# Minibinder mutations against ribosome hibernation promoting factor

The target is ribosome hibernation promoting factor from Thermodesulfobacteriota.

Target sequence: MQISVTFRNISSSESIKNYAEKKIKRLERFLKTNNLEANLVVAVEKFRHISELSLWVDGEKLYGKEEAEDIYAAIDTVVDKIERQISKLKDKRARKIAESGSSLGEESEEIAPKIINTDRFHPKPMDVEEALNQLQLSNEDILVFLNTETNAVCVLHKMKDGNYELIEASV

Starting binder sequence: GPETDAERKARLRDEIATLTKIADQLYGYALEYDEDDPEDANMARQAKQLGRLYARMIKRKKIELAQ

Backbone model:
Amino acid sequence: MQISVTFRNISSSESIKNYAEKKIKRLERFLKTNNLEANLVVAVEKFRHISELSLWVDGEKLYGKEEAEDIYAAIDTVVDKIERQISKLKDKRARKIAESGSSLGEESEEIAPKIINTDRFHPKPMDVEEALNQLQLSNEDILVFLNTETNAVCVLHKMKDGNYELIEASV
Amino acid sequence: GPETDAERKARLRDEIATLTKIADQLYGYALEYDEDDPEDANMARQAKQLGRLYARMIKRKKIELAQ
Repeated sequence: MQISVTFRNISSSESIKNYAEKKIKRLERFLKTNNLEANLVVAVEKFRHISELSLWVDGEKLYGKEEAEDIYAAIDTVVDKIERQISKLKDKRARKIAESGSSLGEESEEIAPKIINTDRFHPKPMDVEEALNQLQLSNEDILVFLNTETNAVCVLHKMKDGNYELIEASV
Repeated sequence: GPETDAERKARLRDEIATLTKIADQLYGYALEYDEDDPEDANMARQAKQLGRLYARMIKRKKIELAQ
């Protein structure tokens, strides 16, 4: 899939671009074609965060425009909207195949094995005391970890005054 | 002494940069979870919850910077 990400009225961000590309690329798992092209426009207008996603699937255009409290939320919402349109497109194709008495045996059923690299890309489990020790030994100001005492994702932030701030998600 | 306007703007820009790094990391973690796995979906939800909290803090500081 070719994916184009355009930033309008905001500076480009590699983090936002990478997030959008990976999120949009996941739509491929619901599609049986490699003839896919996506164009995402992300914008900020007076603190409104807007995303517009166009996806071309075998010459058919799927389109969504969403607004949310931040760019990442806007991307999530517009991708979900396109995913629902893909599901509707698949339902129409499946019904037409069944009505025609079609060649279902010619379609390959693709079950791709998942490669899960959980230890490299997920918050490591530890308690707060261990997290504090890890952060103190590092050159970083921020540690995201899984608090084993609460089973919550936490952010530990070393502030410039030498104090530490801990913010914990709701479980 | 009292913070100058230039010092206030520099401080706010630095704070925004730090909060942005945190938010970007949290959304990065959320993306690496397999949302088809119920346990991973809960972790992704939690990471996004924190990411949205930091996004709101960033927005508030950007409004402050514009003043």

All structures and binding effects described here are computed predictions, not measurements.

## Helix 2 and the target's C-terminal strands

Trial 1 makes L50Q in the binder, and the model suggests lower affinity than for the parent, the best design so far. L50, in helix 2, packs against target V153, C154 and A169, whereas glutamine finds no stable partner. The binder shifts, and helix 1 loses its contacts with target I142, H157 and K160. A polar amide probably suits this nonpolar patch poorly.

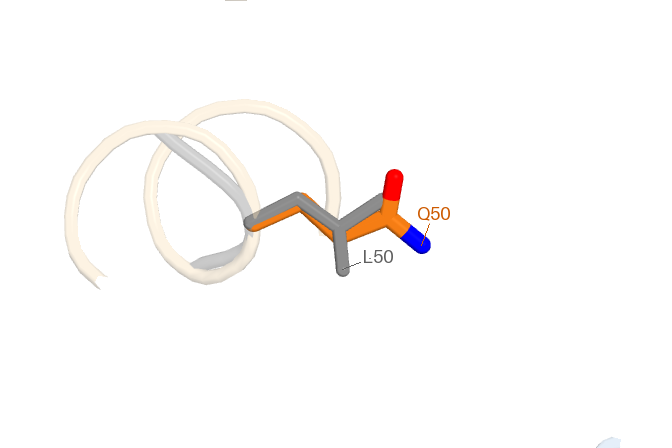
Close-up of L50Q with the old binder laid onto the new pose; throughout, old side chains are gray, new ones orange and any target residues blue. Dashes in these pictures mark polar contacts in a single prediction; the discussion ignores those that don't recur across predictions.

Trial 2 combines Y54F and R56K in helix 2, and predicted affinity comes out behind the parent's. Phenylalanine keeps the tyrosine's packing on target V155 and I167, while lysine gives up the arginine's faint contact with target E69. These small differences do not clearly explain the decline.

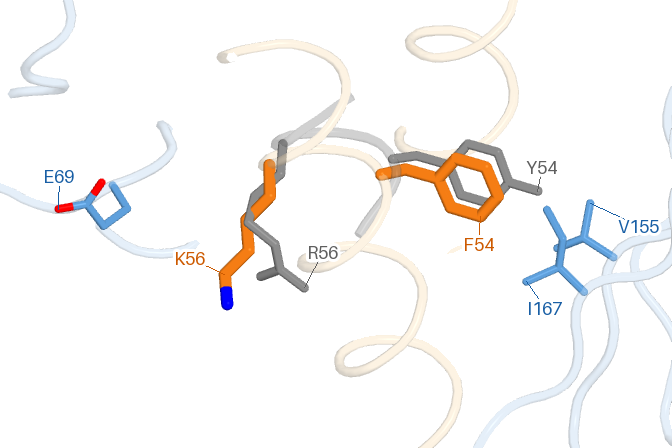
Y54F and R56K with target E69, V155 and I167.

Trial 3 pairs R45W with Q46H, and the variant should, by prediction, bind far less tightly. In the parent's helix 2, R45 hydrogen-bonds to the backbone of target S170, and Q46 to that of target N151 and V153. Rigid rings may be unable to reproduce these bonds, but the variant cannot be placed reliably, and neither mutation can be singled out.

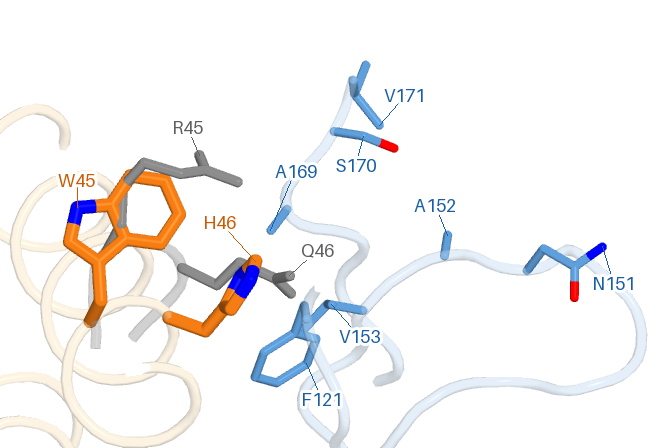
Q46H and R45W with target N151, V153, A169 and S170.

## Charged positions on both helices

Trial 4 introduces D24K and K48E, and the modelled complex weakens. D24, in helix 1, hydrogen-bonds to target S15 and Y72. K48, in helix 2, forms a salt bridge with target D76, though it also lies near the like charge of target K23. Neither replacement holds a contact, and the binder moves, detaching its Y27 from target Y19, D70 and Y72. Either charge reversal could be responsible.

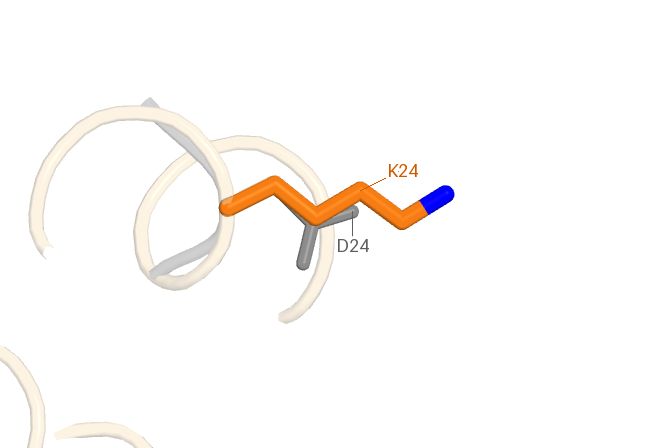
D24K, with the old binder laid onto the new pose.

Trial 5 makes R56K alone, and the model leaves affinity about where it was. The marginal contact with target E69 disappears, as does the hydrogen bond from binder Y27 to target D70, at no evident cost. This points to Y54F as the likelier liability in trial 2, perhaps through loss of the hydroxyl. The parent keeps R56.

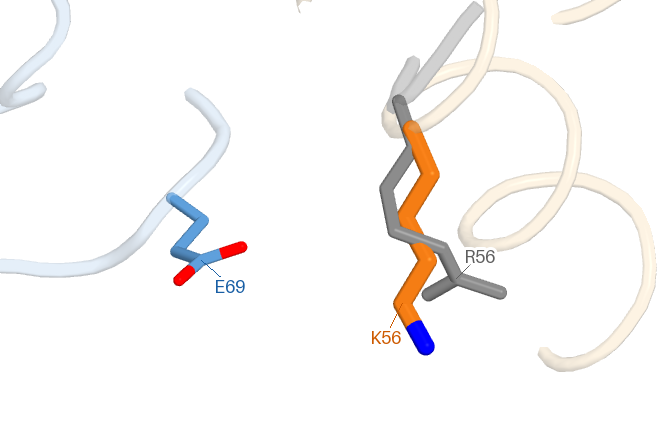
R56K with target E69.

Trial 6 combines K21V, D24L and R45K, and predicted affinity falls far behind the parent's. No dependable pose emerges. Valine may be too short to replace K21 of helix 1 against target I142, and leucine cannot make the hydrogen bonds of D24. Lysine keeps the charge of R45 but changes its bonding geometry. The separate effects are unresolved.

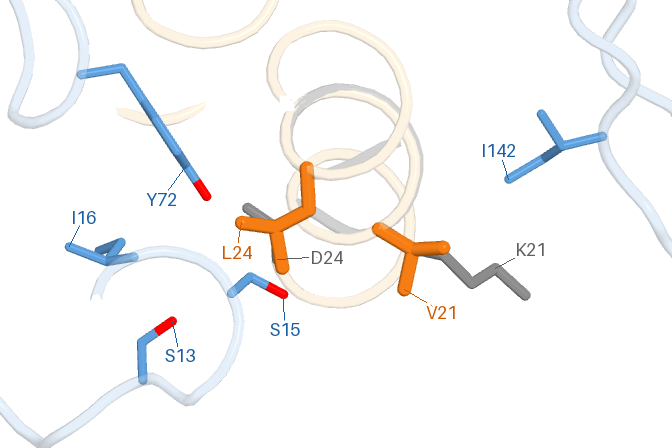
D24L and K21V with target S15, Y72 and I142, the variant laid onto the earlier design's pose.

## Near target I142 and H122

Trial 7 makes Q25D in helix 1, and the variant is expected to bind less tightly. Glutamine grazes target V144, whereas aspartate grazes target I142, and binder K21 loses its packing on that isoleucine. A negative charge is plausibly unwelcome beside these nonpolar residues and the nearby target E140 and D141.

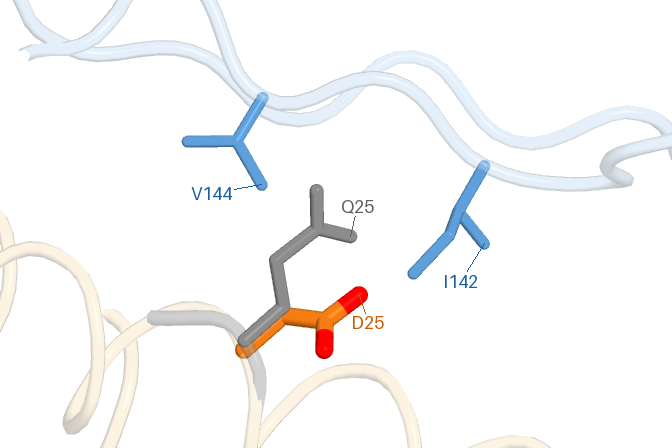
Q25D with target I142 and V144.

Trial 8 introduces Q25L and D40E, and the modelled complex strengthens. Leucine lightly touches both target I142 and V144, while position 40, in helix 2, remains at the fringe of target H122. A hydrophobic residue at 25 would suit its neighbors, consistent with trial 7, but the contacts change little and the credit cannot be divided. Both mutations enter the parent.

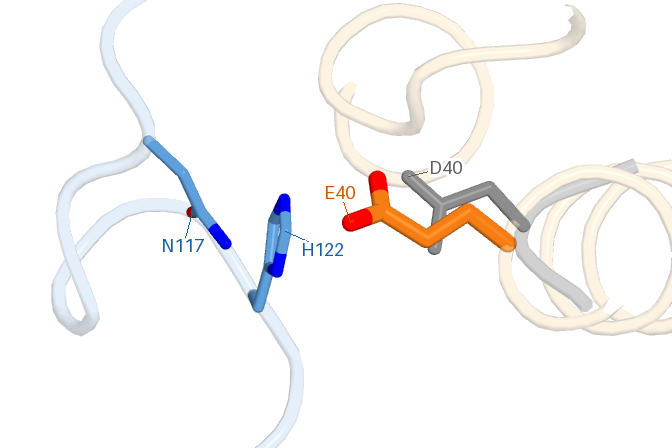
D40E with target N117 and H122.

Trial 9 pairs E40K with Y54R, and the model suggests much lower affinity, with no reliable placement of the binder. Lysine brings a positive charge near target H122, in a loop that also carries R120 and K124. Arginine replaces an aromatic ring that rests on target V155 and I167. Either change could be unfavorable.

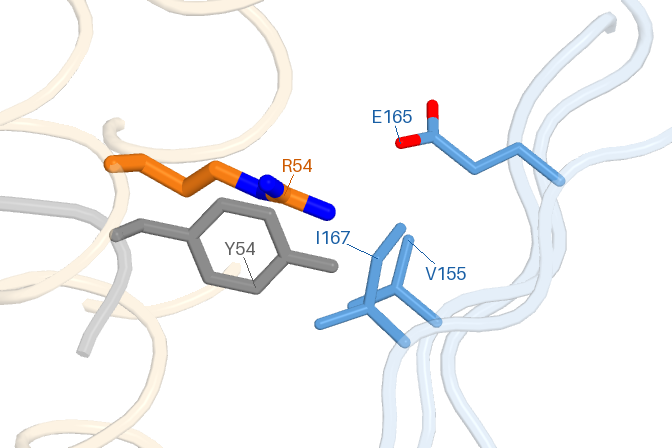
Y54R with target V155, E165 and I167.

Trial 10 combines Y33M and I63L, and predicted affinity comes out about even. In the loop between the binder's helices, methionine takes over the packing on target H122 and P123. In helix 2, leucine still meets target F47. Binder E40 gains a hydrogen bond to target H122 as binder E32 loses one. Both sites seem to accept another hydrophobic side chain, but the parent is retained.

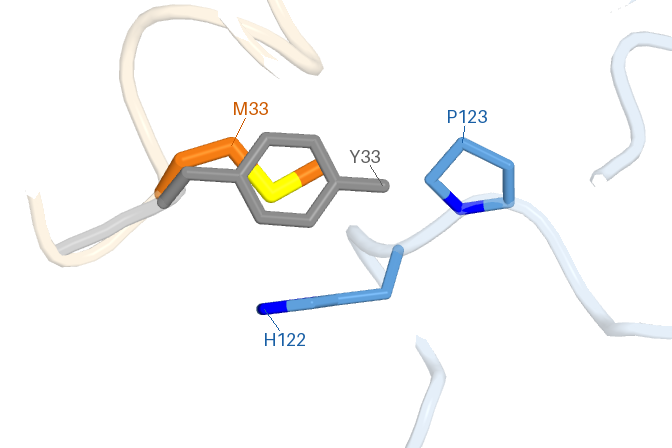
Y33M with target H122 and P123.

## Around target D70 and Y72

Trial 11 makes A23M in helix 1, and the variant is predicted to bind more tightly. Alanine has no lasting contact with the target, but methionine reaches target D70 and Y72. Packing also appears between binder Y27 and target D70, and between binder K59 and target F47. The long, flexible side chain probably fills vacant space beside the ring of target Y72. A23M is carried forward.

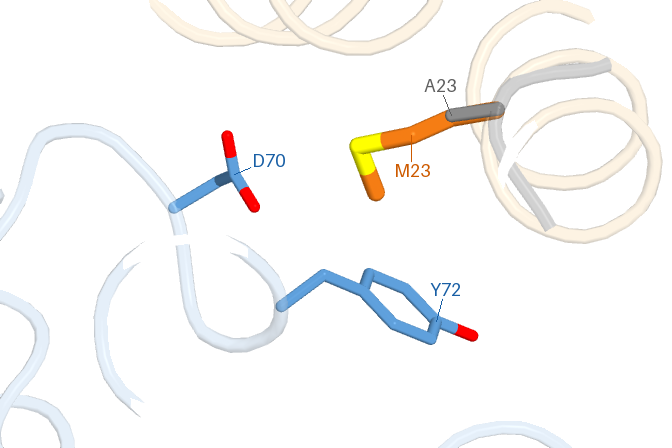
A23M with target D70 and Y72.

Trial 12 makes R52D in helix 2, and the modelled complex weakens sharply. R52 only brushes target D70 in the parent, although it pairs with target D76 in the starting design. Aspartate makes no stable contact, the binder shifts, and its M23 and D24 leave target Y72. The likely cause is replacing a positive charge with a negative one beside an acidic surface. Even a residue with little direct contact can matter.

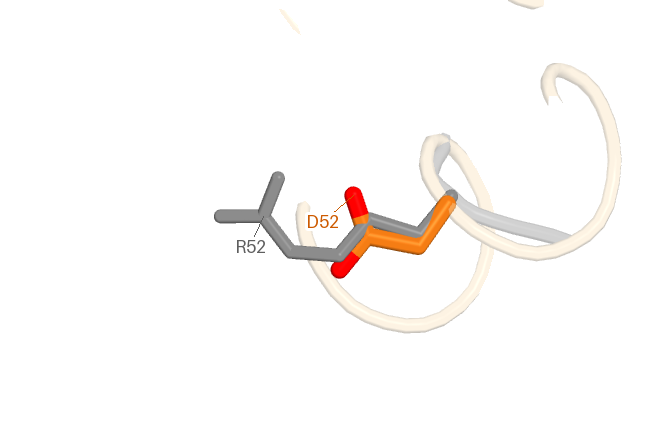
R52D, with the old binder laid onto the new pose.

Trial 13 pairs Y27F with E32K in helix 1, and the model suggests reduced affinity. Phenylalanine still packs on target Y19 and Y72 but loses both the packing and the hydrogen bond at target D70. Lysine gives up the salt bridge from E32 to target K22 and the contact with target F121, resting on target H122 instead. The missing hydroxyl, the reversed charge or both may contribute.

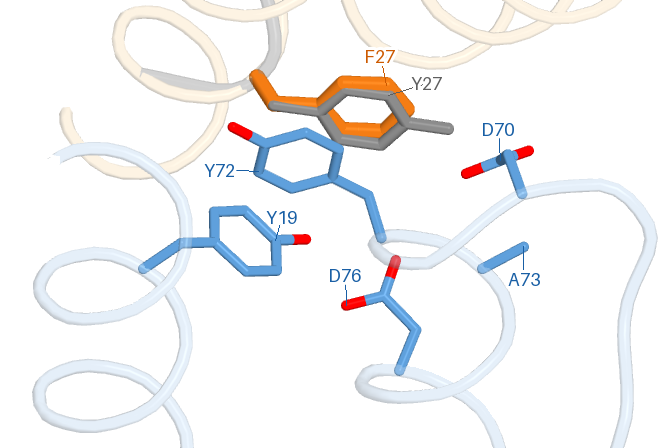
Y27F with target Y19, D70 and Y72.

## The binder's loop and its flanks

Trial 14 makes L31A near the end of helix 1, and predicted affinity comes out level with the parent's. Leucine lies against target Y19, K22 and K23, while alanine reaches only Y19. Packing on the flexible lysines apparently adds little. The parent keeps L31.

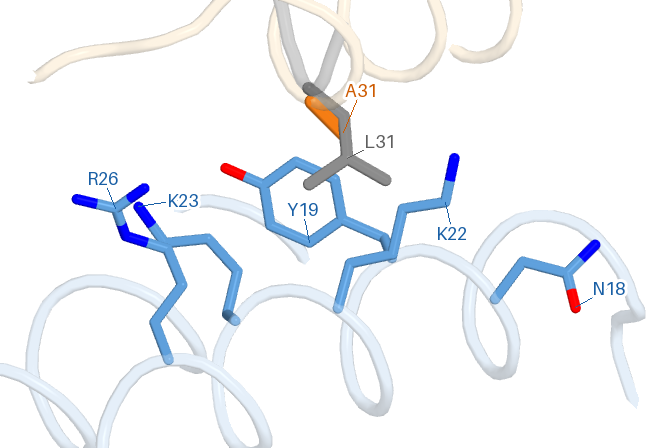
L31A with target Y19, K22 and K23.

Trial 15 combines D14Q, L31W and R52L, and the variant is expected to bind far less tightly. The binder moves: W31 now lies on target L62, Q85 and K88, and binder M23 and D24 leave target Y72. In helix 1, Q14 touches target K160 without the salt bridge that D14 makes. Tryptophan may be too bulky for the original site, and losing R52 fits trial 12, but no single cause is established.

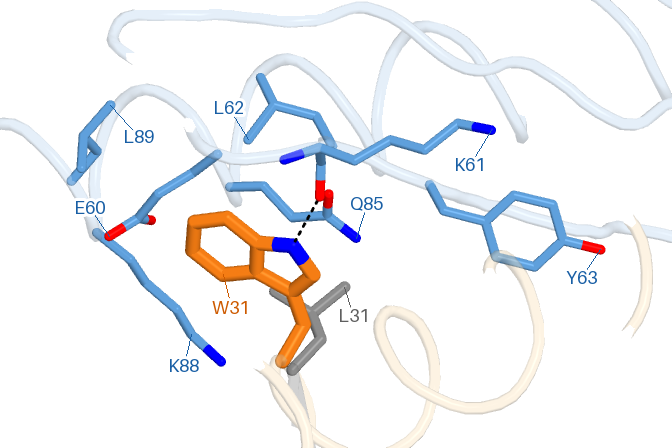
L31W with target K61, L62, Q85 and K88, the old binder laid onto the new pose.

Trial 16 introduces E32Q, Y33F and M57Y, and the modelled complex strengthens. Q32 exchanges the glutamate's contacts with target K22, F121 and H122 for packing on target P123, and F33 keeps P123 but leaves H122. In helix 2, Y57 loses the methionine's slight contact with target I167. Binder Y29 trades target F121 and H122 for F145 and a hydrogen bond to the P123 backbone, while binder L25 settles on target I142. This repacking may explain the gain, though no mutation is isolated. All three join the parent.

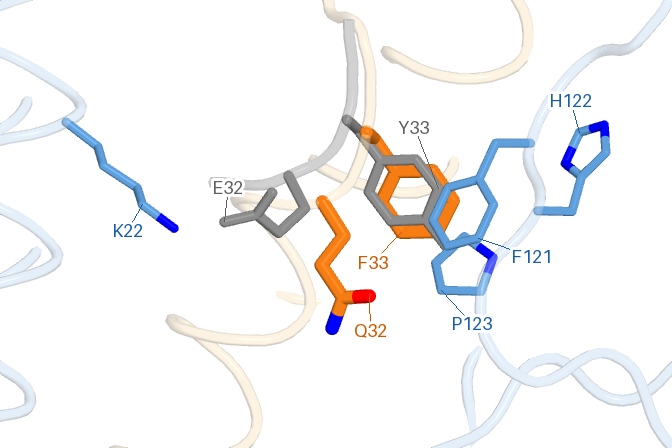
Y33F and E32Q with target K22, F121, H122 and P123.

Trial 17 pairs N42E with M43L in helix 2, and the model leaves affinity essentially unchanged. Neither residue at 42 engages the target, and leucine packs on target L146 as methionine does. Contacts gained at target S170 may offset those lost at target R120, P123 and the L146 backbone. Neither mutation is kept.

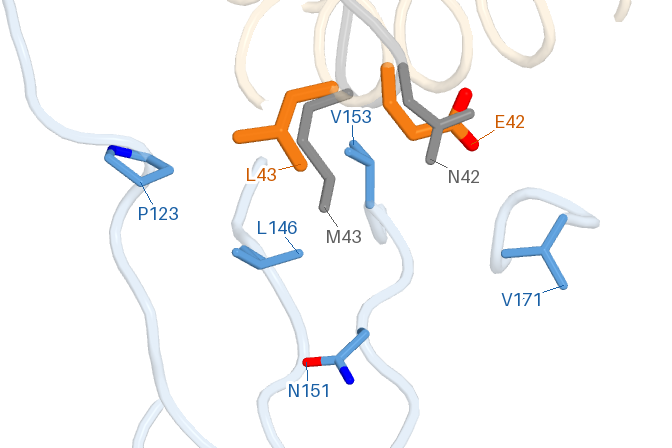
M43L and N42E with target P123, L146 and V153.

Trial 18 combines L26K, D37Y and E39I, and predicted affinity comes out behind. The binder adopts a different pose in which none of the new residues holds a contact. L26K puts a charge where helix 1 packs on target V144 and V155, and D37Y removes the loop's salt bridge with target R120. Both seem likelier causes than the change at E39, which only skims target H122 from helix 2.

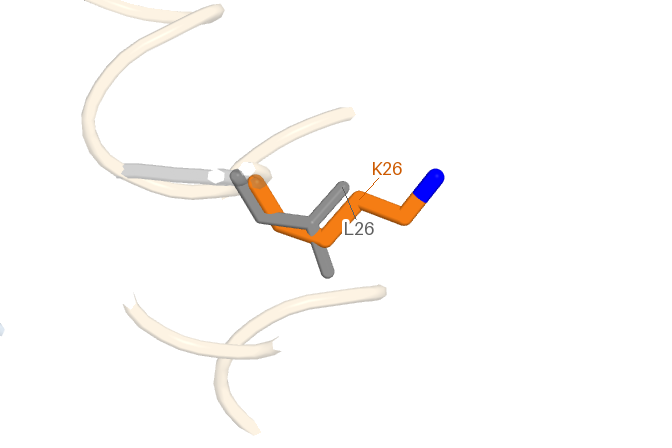
L26K, with the old binder laid onto the new pose.

## Beside target S15 and E69

Trial 19 pairs D24N with R52N, and the variant is predicted to bind much less tightly. N24 loses the aspartate's contacts with target S15 and Y72, and N52 loses the arginine's light contacts with target E69 and D70. The binder shifts, also dislodging its M23 and L25. Neutral amides seem unable to stand in for this pair of charges, although the change at 52 might alone account for the loss.

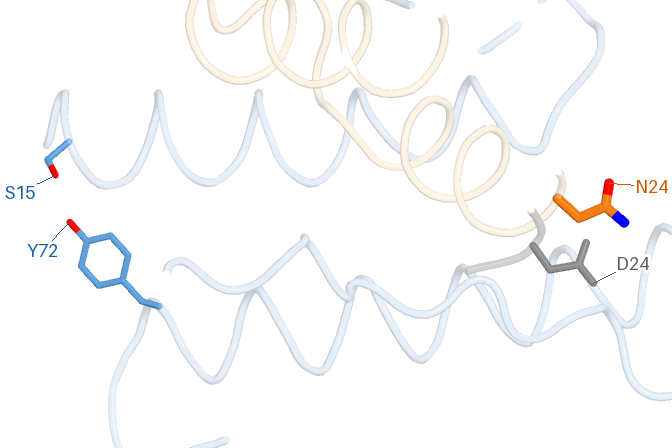
D24N with target S15 and Y72.

## What this target wants from a binder

The best design overall comes from trial 16 and carries A23M, Q25L, E32Q, Y33F, D40E and M57Y. Its predicted binding is far better than that of the starting design, and its interface is modelled with confidence.

Final binder sequence: GPETDAERKARLRDEIATLTKIMDLLYGYALQFDEDDPEEANMARQAKQLGRLYARYIKRKKIELAQ

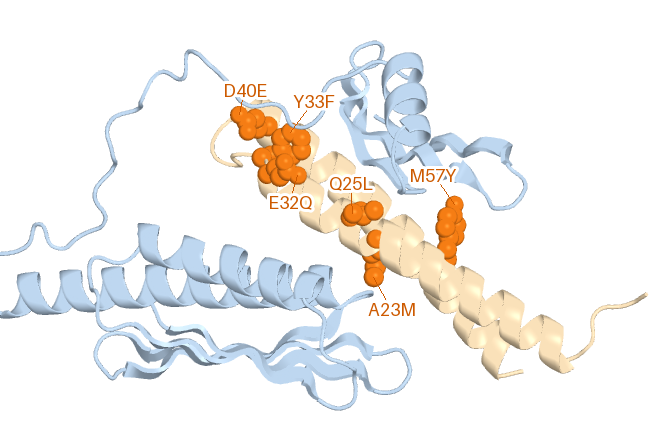
The final complex, with the target pale blue, the binder pale orange and side chains that differ from the start as orange spheres.

The predictions favor a hydrophobic binder face against the target's strands, with I22, L25, L26, Y29, M43 and L50 covering target I142, V144, L146, V153, V155 and A169. They also favor tyrosine at 54 and a backbone-bonding glutamine at 46. Around target Y19, D70 and Y72, the preferred binder residues are M23, Y27 and D24, with methionine the only gain traced to a single mutation.

Complementary charges surround this packing in the final model. Binder R52 lies near target E69 and D70, binder K48 pairs with target D76, binder D14 with target K160, and binder D37 and E40 with target R120. Binder position 31 tolerates alanine and 56 tolerates lysine, while 33, 43 and 63 accept the hydrophobic alternatives tried.

The changes to avoid, by prediction, are glutamine at binder position 50, aspartate at 25 and aspartate at 52. Every variant that replaces D24, R45, R52 or Y54 fares worse, as does the one with lysine at 26, though most of that evidence comes from combined mutations.